The target is a MarR-family DNA-binding transcriptional regulator from Bacteroidales. The site lies on its β-strands and the loops and helices beside them, and the binder is a 94-residue minibinder that faces it with four strands.

Target sequence: MDDRLYSLGLLVSRASIWLAKSLNASLEASNIDLPHSQFIVLRCLYYKDALSQLEIAQILSKDAAAIKRTIDNLEKKGLAVRIQVRNLKNSVCITDKGRELMPQALKVADRIIEEALAGFAEKDRKQLKDMLTKVYTNLKERERKDE

Starting binder: GKQPIMQVDVEGYLVQAFVYDDGRIIAAVSTENQVKVKSYEPEKPQKAPKIKPDPELEEENKKKLEELKAKGASISEIADAALEMAKEIVKRYQ

Backbone model:
């Protein structure tokens, strides 16, 4: 492998792109009308409901305008809603329709992850998750110091 | 934010209902830790009427929800009841 072309940065980026592409294709093949961008937002709400738009953007490390457009699309599909809950700013909440869709979508996502990690021992899968988390944490700490 | 067409406090549950310009109706029941949302979508989009809060109807609906909660209804069942109440409010203005 040519280390100059196939740097760690390129490999991480390519793995991320292919995971999203594979999930997108598999959701479509399963007749789940949930593009990858919508899936990741709805997944956040499924596990931690009543998040602000800003909180969602922070969790996903995505641009606020992109998150707004994604939430608009989820609302049009009846999968999420924006409401003003007591003493909170506008919160994005998953609907029952969204909660009914998510188990199917999660099964598809789990299958894609299992295929992507084929041949990994369980300890290596855990270590990969820990290493990627550390990469994010190191870069997040660097950004905090620059403030 | 959007103003609710119904808002009552039911023993720690904040129960709200909203109607959207396209006729969608949302009921939400929230506590400090949970939110449960139920929605109704009309068969065809239609312009929602302007609805003002009605204190007498809200008190009547609050009492019904209190009775349901006292009988052990879940937050989801309270949200279902609130959605049906919201549909009736909208229907009265049509």
């Amino acid at each position: 492998m040519d280390d100059r072309l196939y740097s760690l940065g390129l490999l991480v980026s390519r793995a991320s792109i292919w995971l999203a592409k594979s999930l997108n294709a598999s959701l479509e093949a399963s007749n789940i009308d949930l593009p990858h961008s919508q899936f990741i937002v709805l997944r956040c709400l499924y596990y931690k409901d009543a998040l602000s738009q800003l909180e969602i953007a922070q969790i996903l490390s995505k641009d606020a305008a992109a998150i707004k457009r994604t939430i608009d699309n989820l609302e049009k599909k009846g999968l999420a809603v924006r409401i003003q809950v007591r003493n909170l700013k506008n919160s994005v909440c998953i609907t029952d329709k969204g909660r009914e869709l998510m188990p199917q979508a999660l099964k598809v996502a789990d299958r894609i992850i299992e295929e992507a990690l084929a041949g990994f021992a369980e300890k290596d899968r855990k270590q990969l998750k820990d290493m990627l988390t550390k990469v994010y944490t190191n870069l997040k700490e660097r950004e905090r110091k620059d403030e | 934010g959007k103003q609710p067409i119904m808002q009552v406090d039911v023993e720690g549950y904040l129960v709200q209902a909203f109607v959207y310009d396209d006729g969608r109706i949302i009921a939400a029941v929230s506590t400090e830790n949970q939110v449960k949302v139920k929605s109704y979508e009309p068969e065809k989009p239609q312009k929602a009427p302007k609805i003002k809060p009605d204190p007498e109807l809200e008190e009547e609906n609050k009492k019904k929800l209190e009775e349901l909660k006292a009988k052990g209804a879940s937050i989801s069942e309270i949200a279902d009841a609130a959605l049906e109440m919201a549909k009736e409010i909208v229907k009265r203005y049509q």

All structures and binding changes here are computed predictions, not measurements. Each trial edits the parent, the best design so far.

## Trial 1: Y20E

Q: Binder Y20, on strand 2, only grazes target E75, R82 and I83. How would you characterise the predicted outcome of Y20E?

A: Predicted binding is unchanged, and the edit is dropped. E20 has no steady contact. Elsewhere the binder gains contacts with target K76 and D96 and loses one with target A50. The tyrosine probably contributes little in this parent.

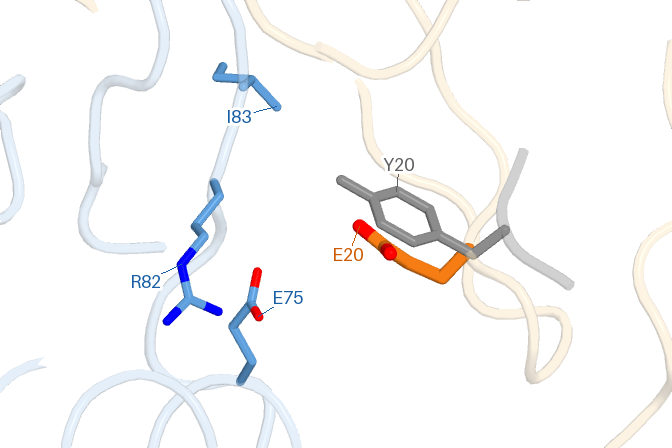
Y20E beside target E75, R82 and I83, with the old side chain gray, the new one orange and target residues blue. Only one of the repeated predictions is pictured each time, with dashes for its possible hydrogen bonds; a bond that most other predictions lack is treated as absent in the text.

## Trial 2: L14E/P53L

Q: Binder L14, on strand 2, rests against target R86, while loop residue P53 has no steady contact. What does L14E/P53L do to predicted affinity?

A: Nothing meaningful; predicted affinity holds steady and the parent stays. E14 keeps the packing on target R86 and adds a salt bridge and a hydrogen bond to its backbone, while L53 stays out of contact. The cost of stripping water from the charges may cancel the new bonds.

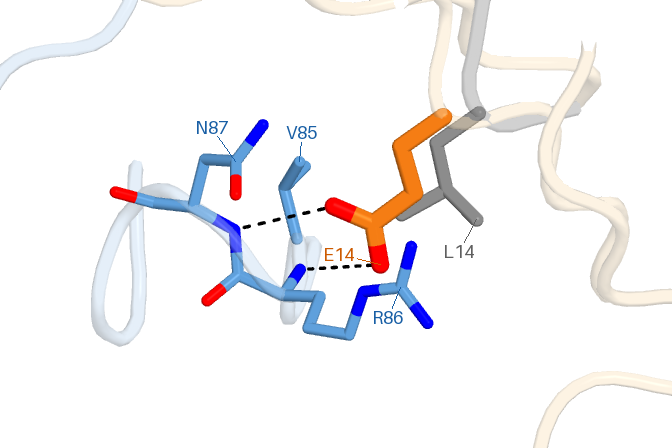
L14E with target V85, R86 and N87.

## Trial 3: E43K

Q: Binder E43 sits in a loop with no lasting target contact. How does E43K compare with the parent in predicted affinity?

A: It matches the parent closely in the prediction and is not kept. K43 also finds no partner, so the reversed charge is probably too distant to matter.

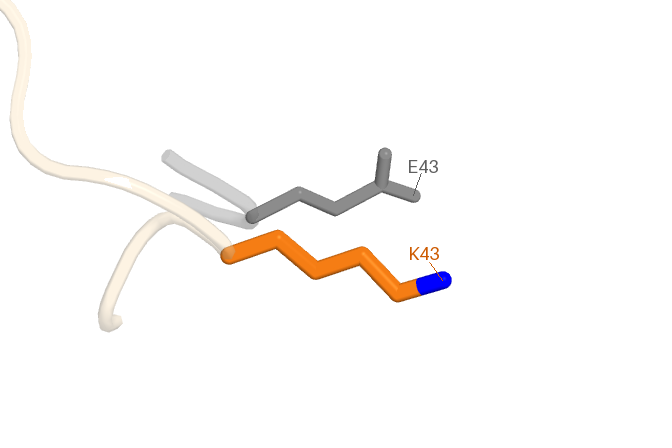
E43K, with the old binder laid onto the new pose and no target residue near enough to draw.

## Trial 4: S30I/K36N

Q: Binder S30, on strand 3, brushes target V85, and binder K36, on strand 4, lies near the like-charged target R99. If we swap in S30I/K36N, is the binder expected to hold on any differently?

A: Not really; the modelled hold is as before, and neither edit is kept. I30 packs against target I83 and V85, N36 has no steady contact, and binder V37 and S39 gain hydrogen bonds to target D96. These changes look helpful, so the contacts do not explain the flat result.

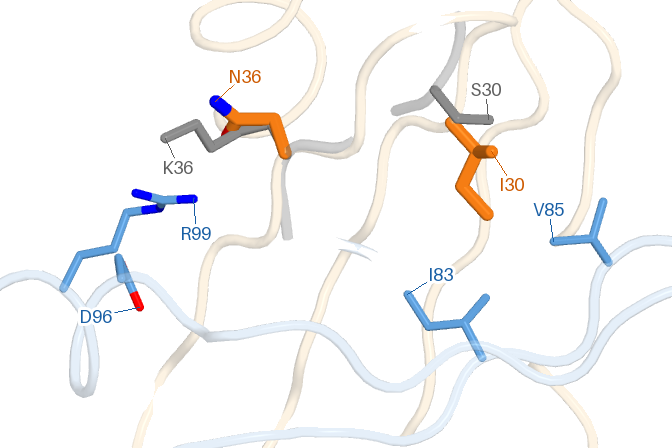
S30I/K36N with target I83, V85, D96 and R99.

## Trial 5: A82V

Q: Binder A82, in helix 2, makes no steady target contact. What is the predicted binding outcome of A82V?

A: Predicted binding is unchanged, so the parent stays. Binder Y20 now leans on target V81, but the new valine remains off the interface, which probably explains its lack of effect.

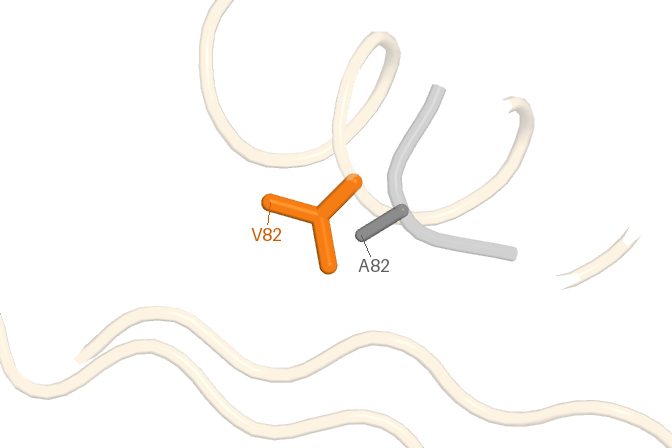
A82V, with no target residue close enough to show.

## Trial 6: R24A

Q: Binder R24, on strand 3, hydrogen-bonds to the backbone of target E75. What does R24A do to computed affinity?

A: It lowers computed affinity and is discarded. The variant cannot be placed confidently on the target. Alanine's side chain cannot donate a hydrogen bond, so the edit plausibly removes an anchor.

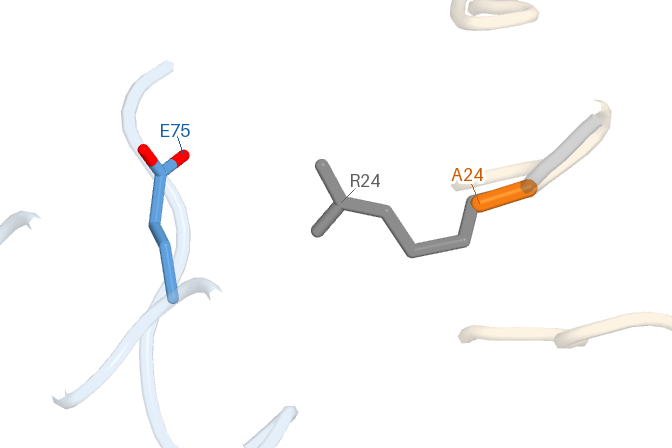
R24A laid onto the parent's pose, beside target E75.

## Trial 7: V35F

Q: Binder V35, on strand 4, packs against target A50 and C93. How does V35F compare with the parent in predicted affinity?

A: It is predicted to fall short, and the parent stays. No reliable binding arrangement emerges. The phenyl ring may be too large for the space that valine occupies.

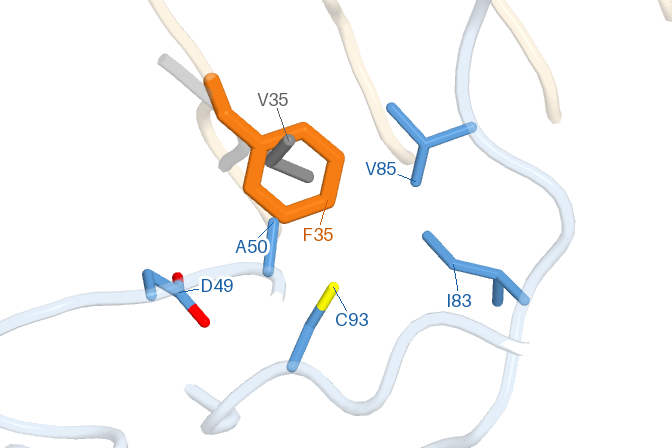
V35F with target D49, A50, I83, V85 and C93.

## Trial 8: R24Y

Q: Binder R24 reaches the backbone of target E75 with a hydrogen bond. If we swap in R24Y, does the modelled hold change?

A: Yes, the binder is predicted to lose hold, and the edit is dropped. Its placement becomes uncertain. Together with R24A, this suggests that bulk alone cannot replace arginine, whose flexible chain may position a donor where tyrosine cannot.

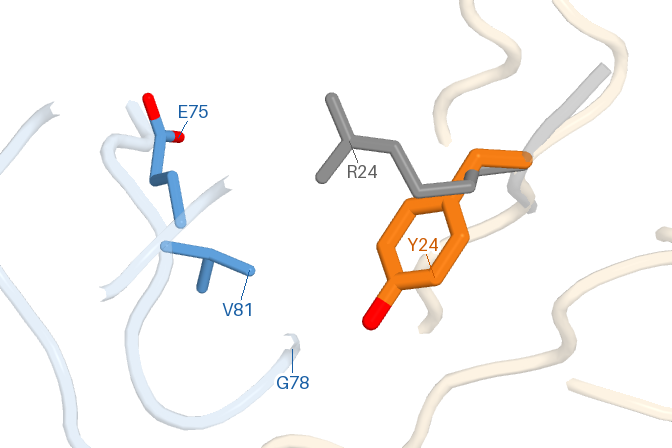
R24Y laid onto the parent's pose, near target E75, G78 and V81.

## Trial 9: V35A

Q: Binder V35 sits against target A50 and C93. How would you characterise the predicted outcome of V35A?

A: Predicted binding is unchanged, and valine stays. A35 only skims target D49, I83 and C93, while binder S30 gains packing on target V85. This position seems to tolerate lost volume better than added bulk.

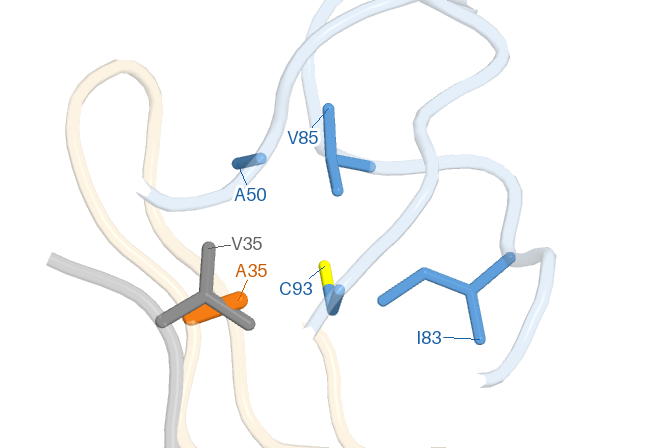
V35A with target A50, I83, V85 and C93.

## Trial 10: V35E

Q: Binder V35 offers target A50 and C93 a nonpolar surface. What does V35E do to expected affinity?

A: It lowers expected affinity and is not kept. The prediction settles on no trustworthy pose. A carboxylate is probably unwelcome among largely nonpolar neighbours and close to the acidic target D49.

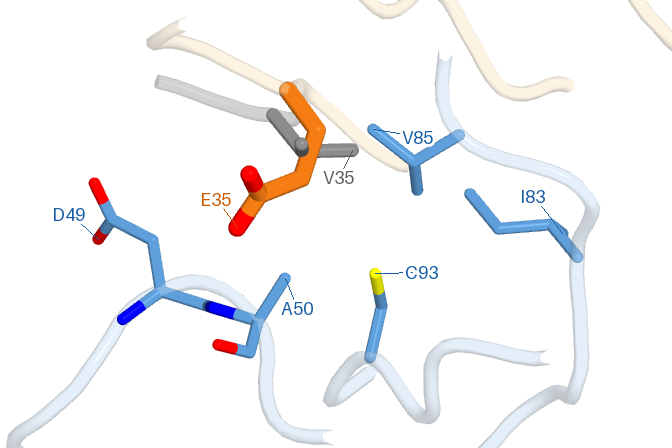
V35E with target D49, A50, I83, V85 and C93.

## Trial 11: G1F/R24H

Q: Binder G1, at the N-terminus, has no steady contact, and binder R24 bonds to the backbone of target E75. How does G1F/R24H compare with the parent in modelled affinity?

A: The two match closely in the model, so the parent stays. F1 grazes target Q84 and N90, and H24 packs against target G78. Binder Y20 gains a hydrogen bond and packing with target E75, and binder S30 meets target V85, while binder V35 leaves target A50. The new contacts may offset the lost arginine bond, but histidine is not tested alone.

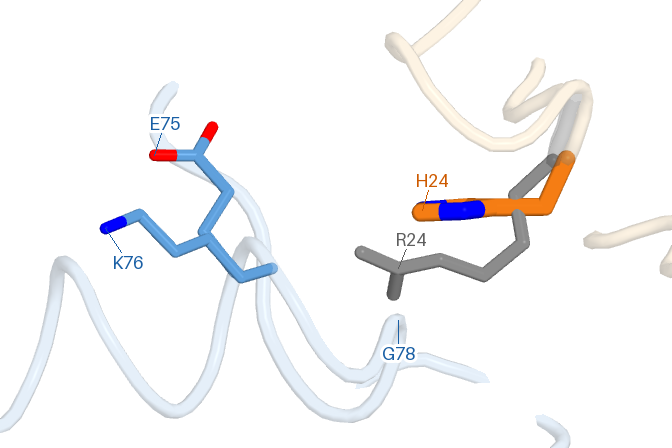
R24H near target E75, K76 and G78, with the old binder laid onto the new pose.

## Trial 12: V37Y/K38N

Q: On binder strand 4, V37 packs against target C93 and K38 lightly touches target D96. If we swap in V37Y/K38N, does the predicted hold differ?

A: Yes, the predicted hold weakens, and both edits are dropped. The variant has no dependable placement. Tyrosine may crowd the interface, or losing a positive charge near target D96 may hurt; the trial cannot separate the two.

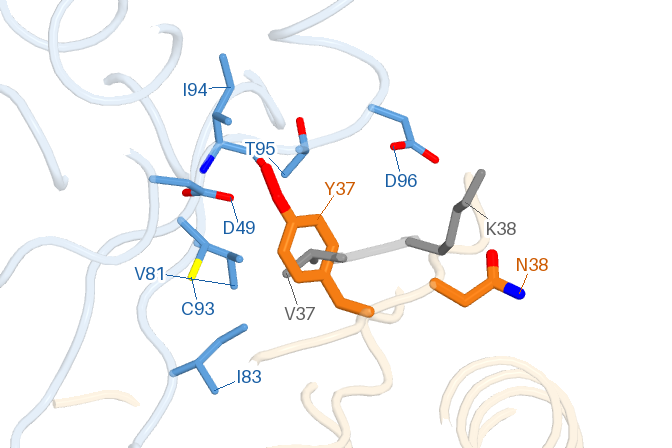
V37Y/K38N with nearby target residues, including V81, C93, T95 and D96.

## Trial 13: K38R

Q: Binder K38 makes only glancing contact with target D96. What is the predicted binding outcome of K38R?

A: Predicted binding improves, and this variant becomes the parent. R38 still only grazes target D96. Elsewhere, binder K2 gains a salt bridge to target E75 and a hydrogen bond to the backbone of target R82. Binder Y20 also hydrogen-bonds to target E75, while binder V35 loses target A50. The binder may settle a little differently, though the local contacts do not show why.

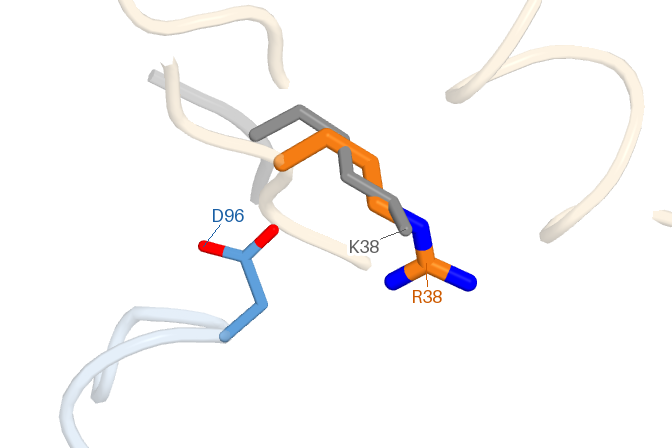
K38R beside target D96.

## Trial 14: Q16N

Q: In the new parent, binder Q16, on strand 2, just brushes target Q84. What does Q16N do to predicted affinity?

A: Nothing meaningful; predicted affinity holds steady and the parent stays. N16 hydrogen-bonds to the backbone of target Q84, binder S30 bonds to that of target R86, and binder V35 meets target D49. The new hydrogen bonds may merely replace bonds to water.

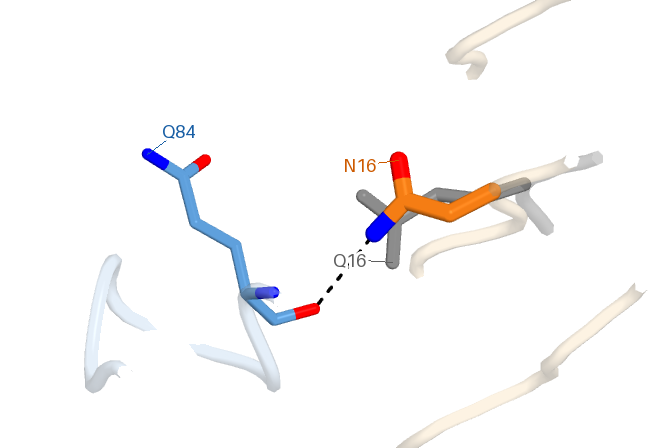
Q16N beside target Q84.

## Trial 15: Q16N/F18I

Q: On binder strand 2, Q16 and F18 lightly touch target Q84 and I83, respectively. How does Q16N/F18I compare with the parent in computed affinity?

A: It outperforms the parent in the computation, and both edits are carried forward. Binder N16, I18 and A28 all pack around target I83. Binder N16 and S30 bond to the backbone of target Q84 and R86, respectively, and binder L14 meets target Q84. Binder V35 loses its packing with target C93, as does binder V37 with target V81.

Since Q16N alone is neutral, F18I makes the difference, though it may need N16 beside it. Isoleucine is compact and suits a strand, and it probably lets this face close around target I83.

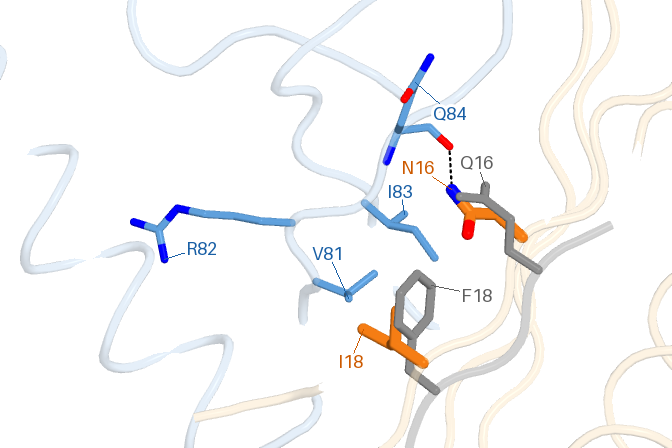
Q16N/F18I with target V81, R82, I83 and Q84.

## Trial 16: I26T

Q: Binder I26, on strand 3, lies against target V81. If we swap in I26T, is the hold expected to change?

A: Not really; the expected hold is the same, and isoleucine stays. T26 still packs against target V81, probably because threonine keeps a β-branched shape and a methyl group.

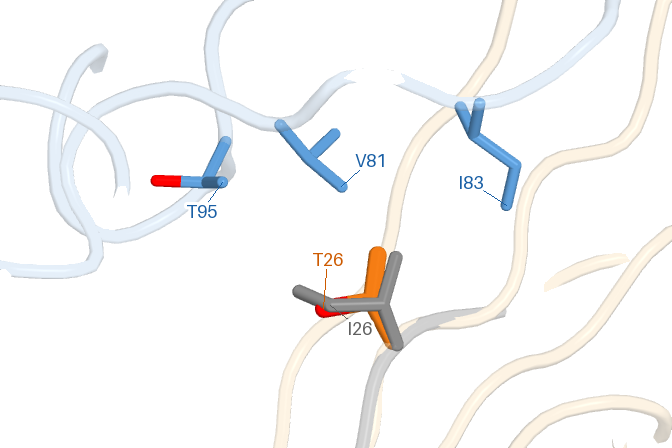
I26T with target V81, I83 and T95.

## Trial 17: A28L/E32D

Q: Binder A28, on strand 3, packs against target I83, and binder loop residue E32 skims target R86 and N87. How would you characterise the predicted outcome of A28L/E32D?

A: Predicted binding is severely impaired, and the pair is rejected. No convincing complex is modelled. Leucine probably overfills the space beside target I83, although a contribution from E32D cannot be excluded.

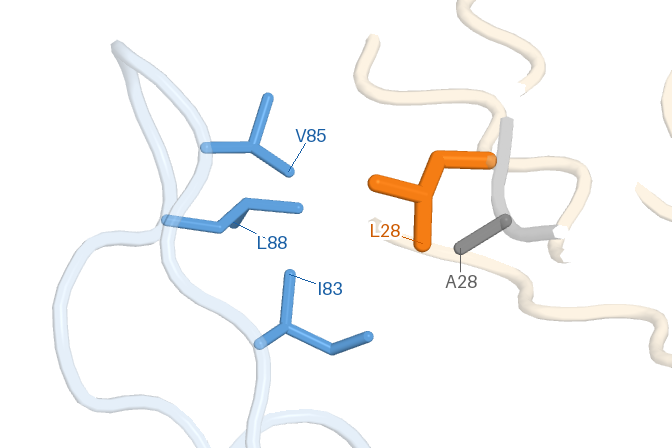
A28L with target I83, V85 and L88.

## Trial 18: Q7M

Q: Binder Q7, on strand 1, makes faint contact with target Q84. What does Q7M do to predicted affinity?

A: It raises predicted affinity and is kept. M7 packs against target Q84. Flexible, nonpolar methionine may lie along the carbon portion of that glutamine, since even a polar residue offers some surface for packing.

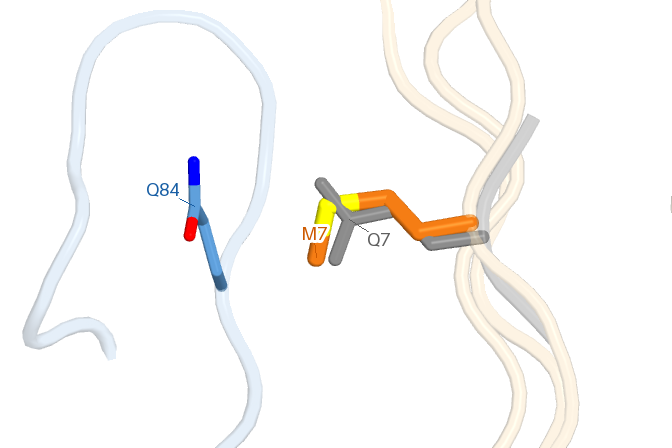
Q7M beside target Q84.

## What this target wants

The best design carries Q7M/Q16N/F18I/K38R. It is predicted to bind far better than the start, with a confidently modelled interface.

Final binder: GKQPIMMVDVEGYLVNAIVYDDGRIIAAVSTENQVKVRSYEPEKPQKAPKIKPDPELEEENKKKLEELKAKGASISEIADAALEMAKEIVKRYQ

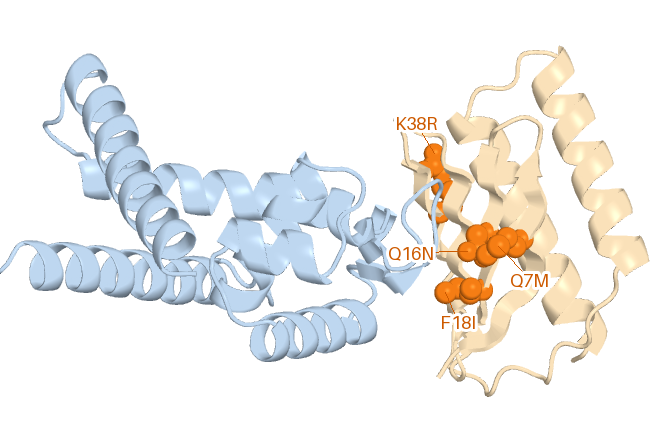
The final complex, with the target pale blue, the binder pale orange and side chains that differ from the start as orange spheres.

The predictions favor compact side chains along the target stretch from V81 to R86. Binder N16, I18 and A28 surround target I83 at the centre. Beside them, binder position 26 accepts isoleucine or threonine against target V81, binder M7 covers target Q84, and binder L14 lies on target V85 and R86. The short polar side chains of binder N16 and S30 bond to the target backbone.

Polar contacts ring this core in the model. Binder K2, Y20 and R24 engage target E75, binder D9 pairs with target R86, binder S39 bonds to target D96, and binder E41 pairs with target K97. Arginine is favored over lysine at binder position 38, despite little direct contact. Arginine also suits binder position 24, where histidine is tolerated alongside G1F, and binder position 35 does best with a small nonpolar residue.

The predictions argue against alanine or tyrosine at binder position 24 and against phenylalanine or glutamate at 35. Larger residues at binder positions 28 and 37 also look risky, though that evidence comes from paired edits. The edits away from the interface bring no predicted gain, and an extra hydrogen bond or salt bridge does not guarantee one.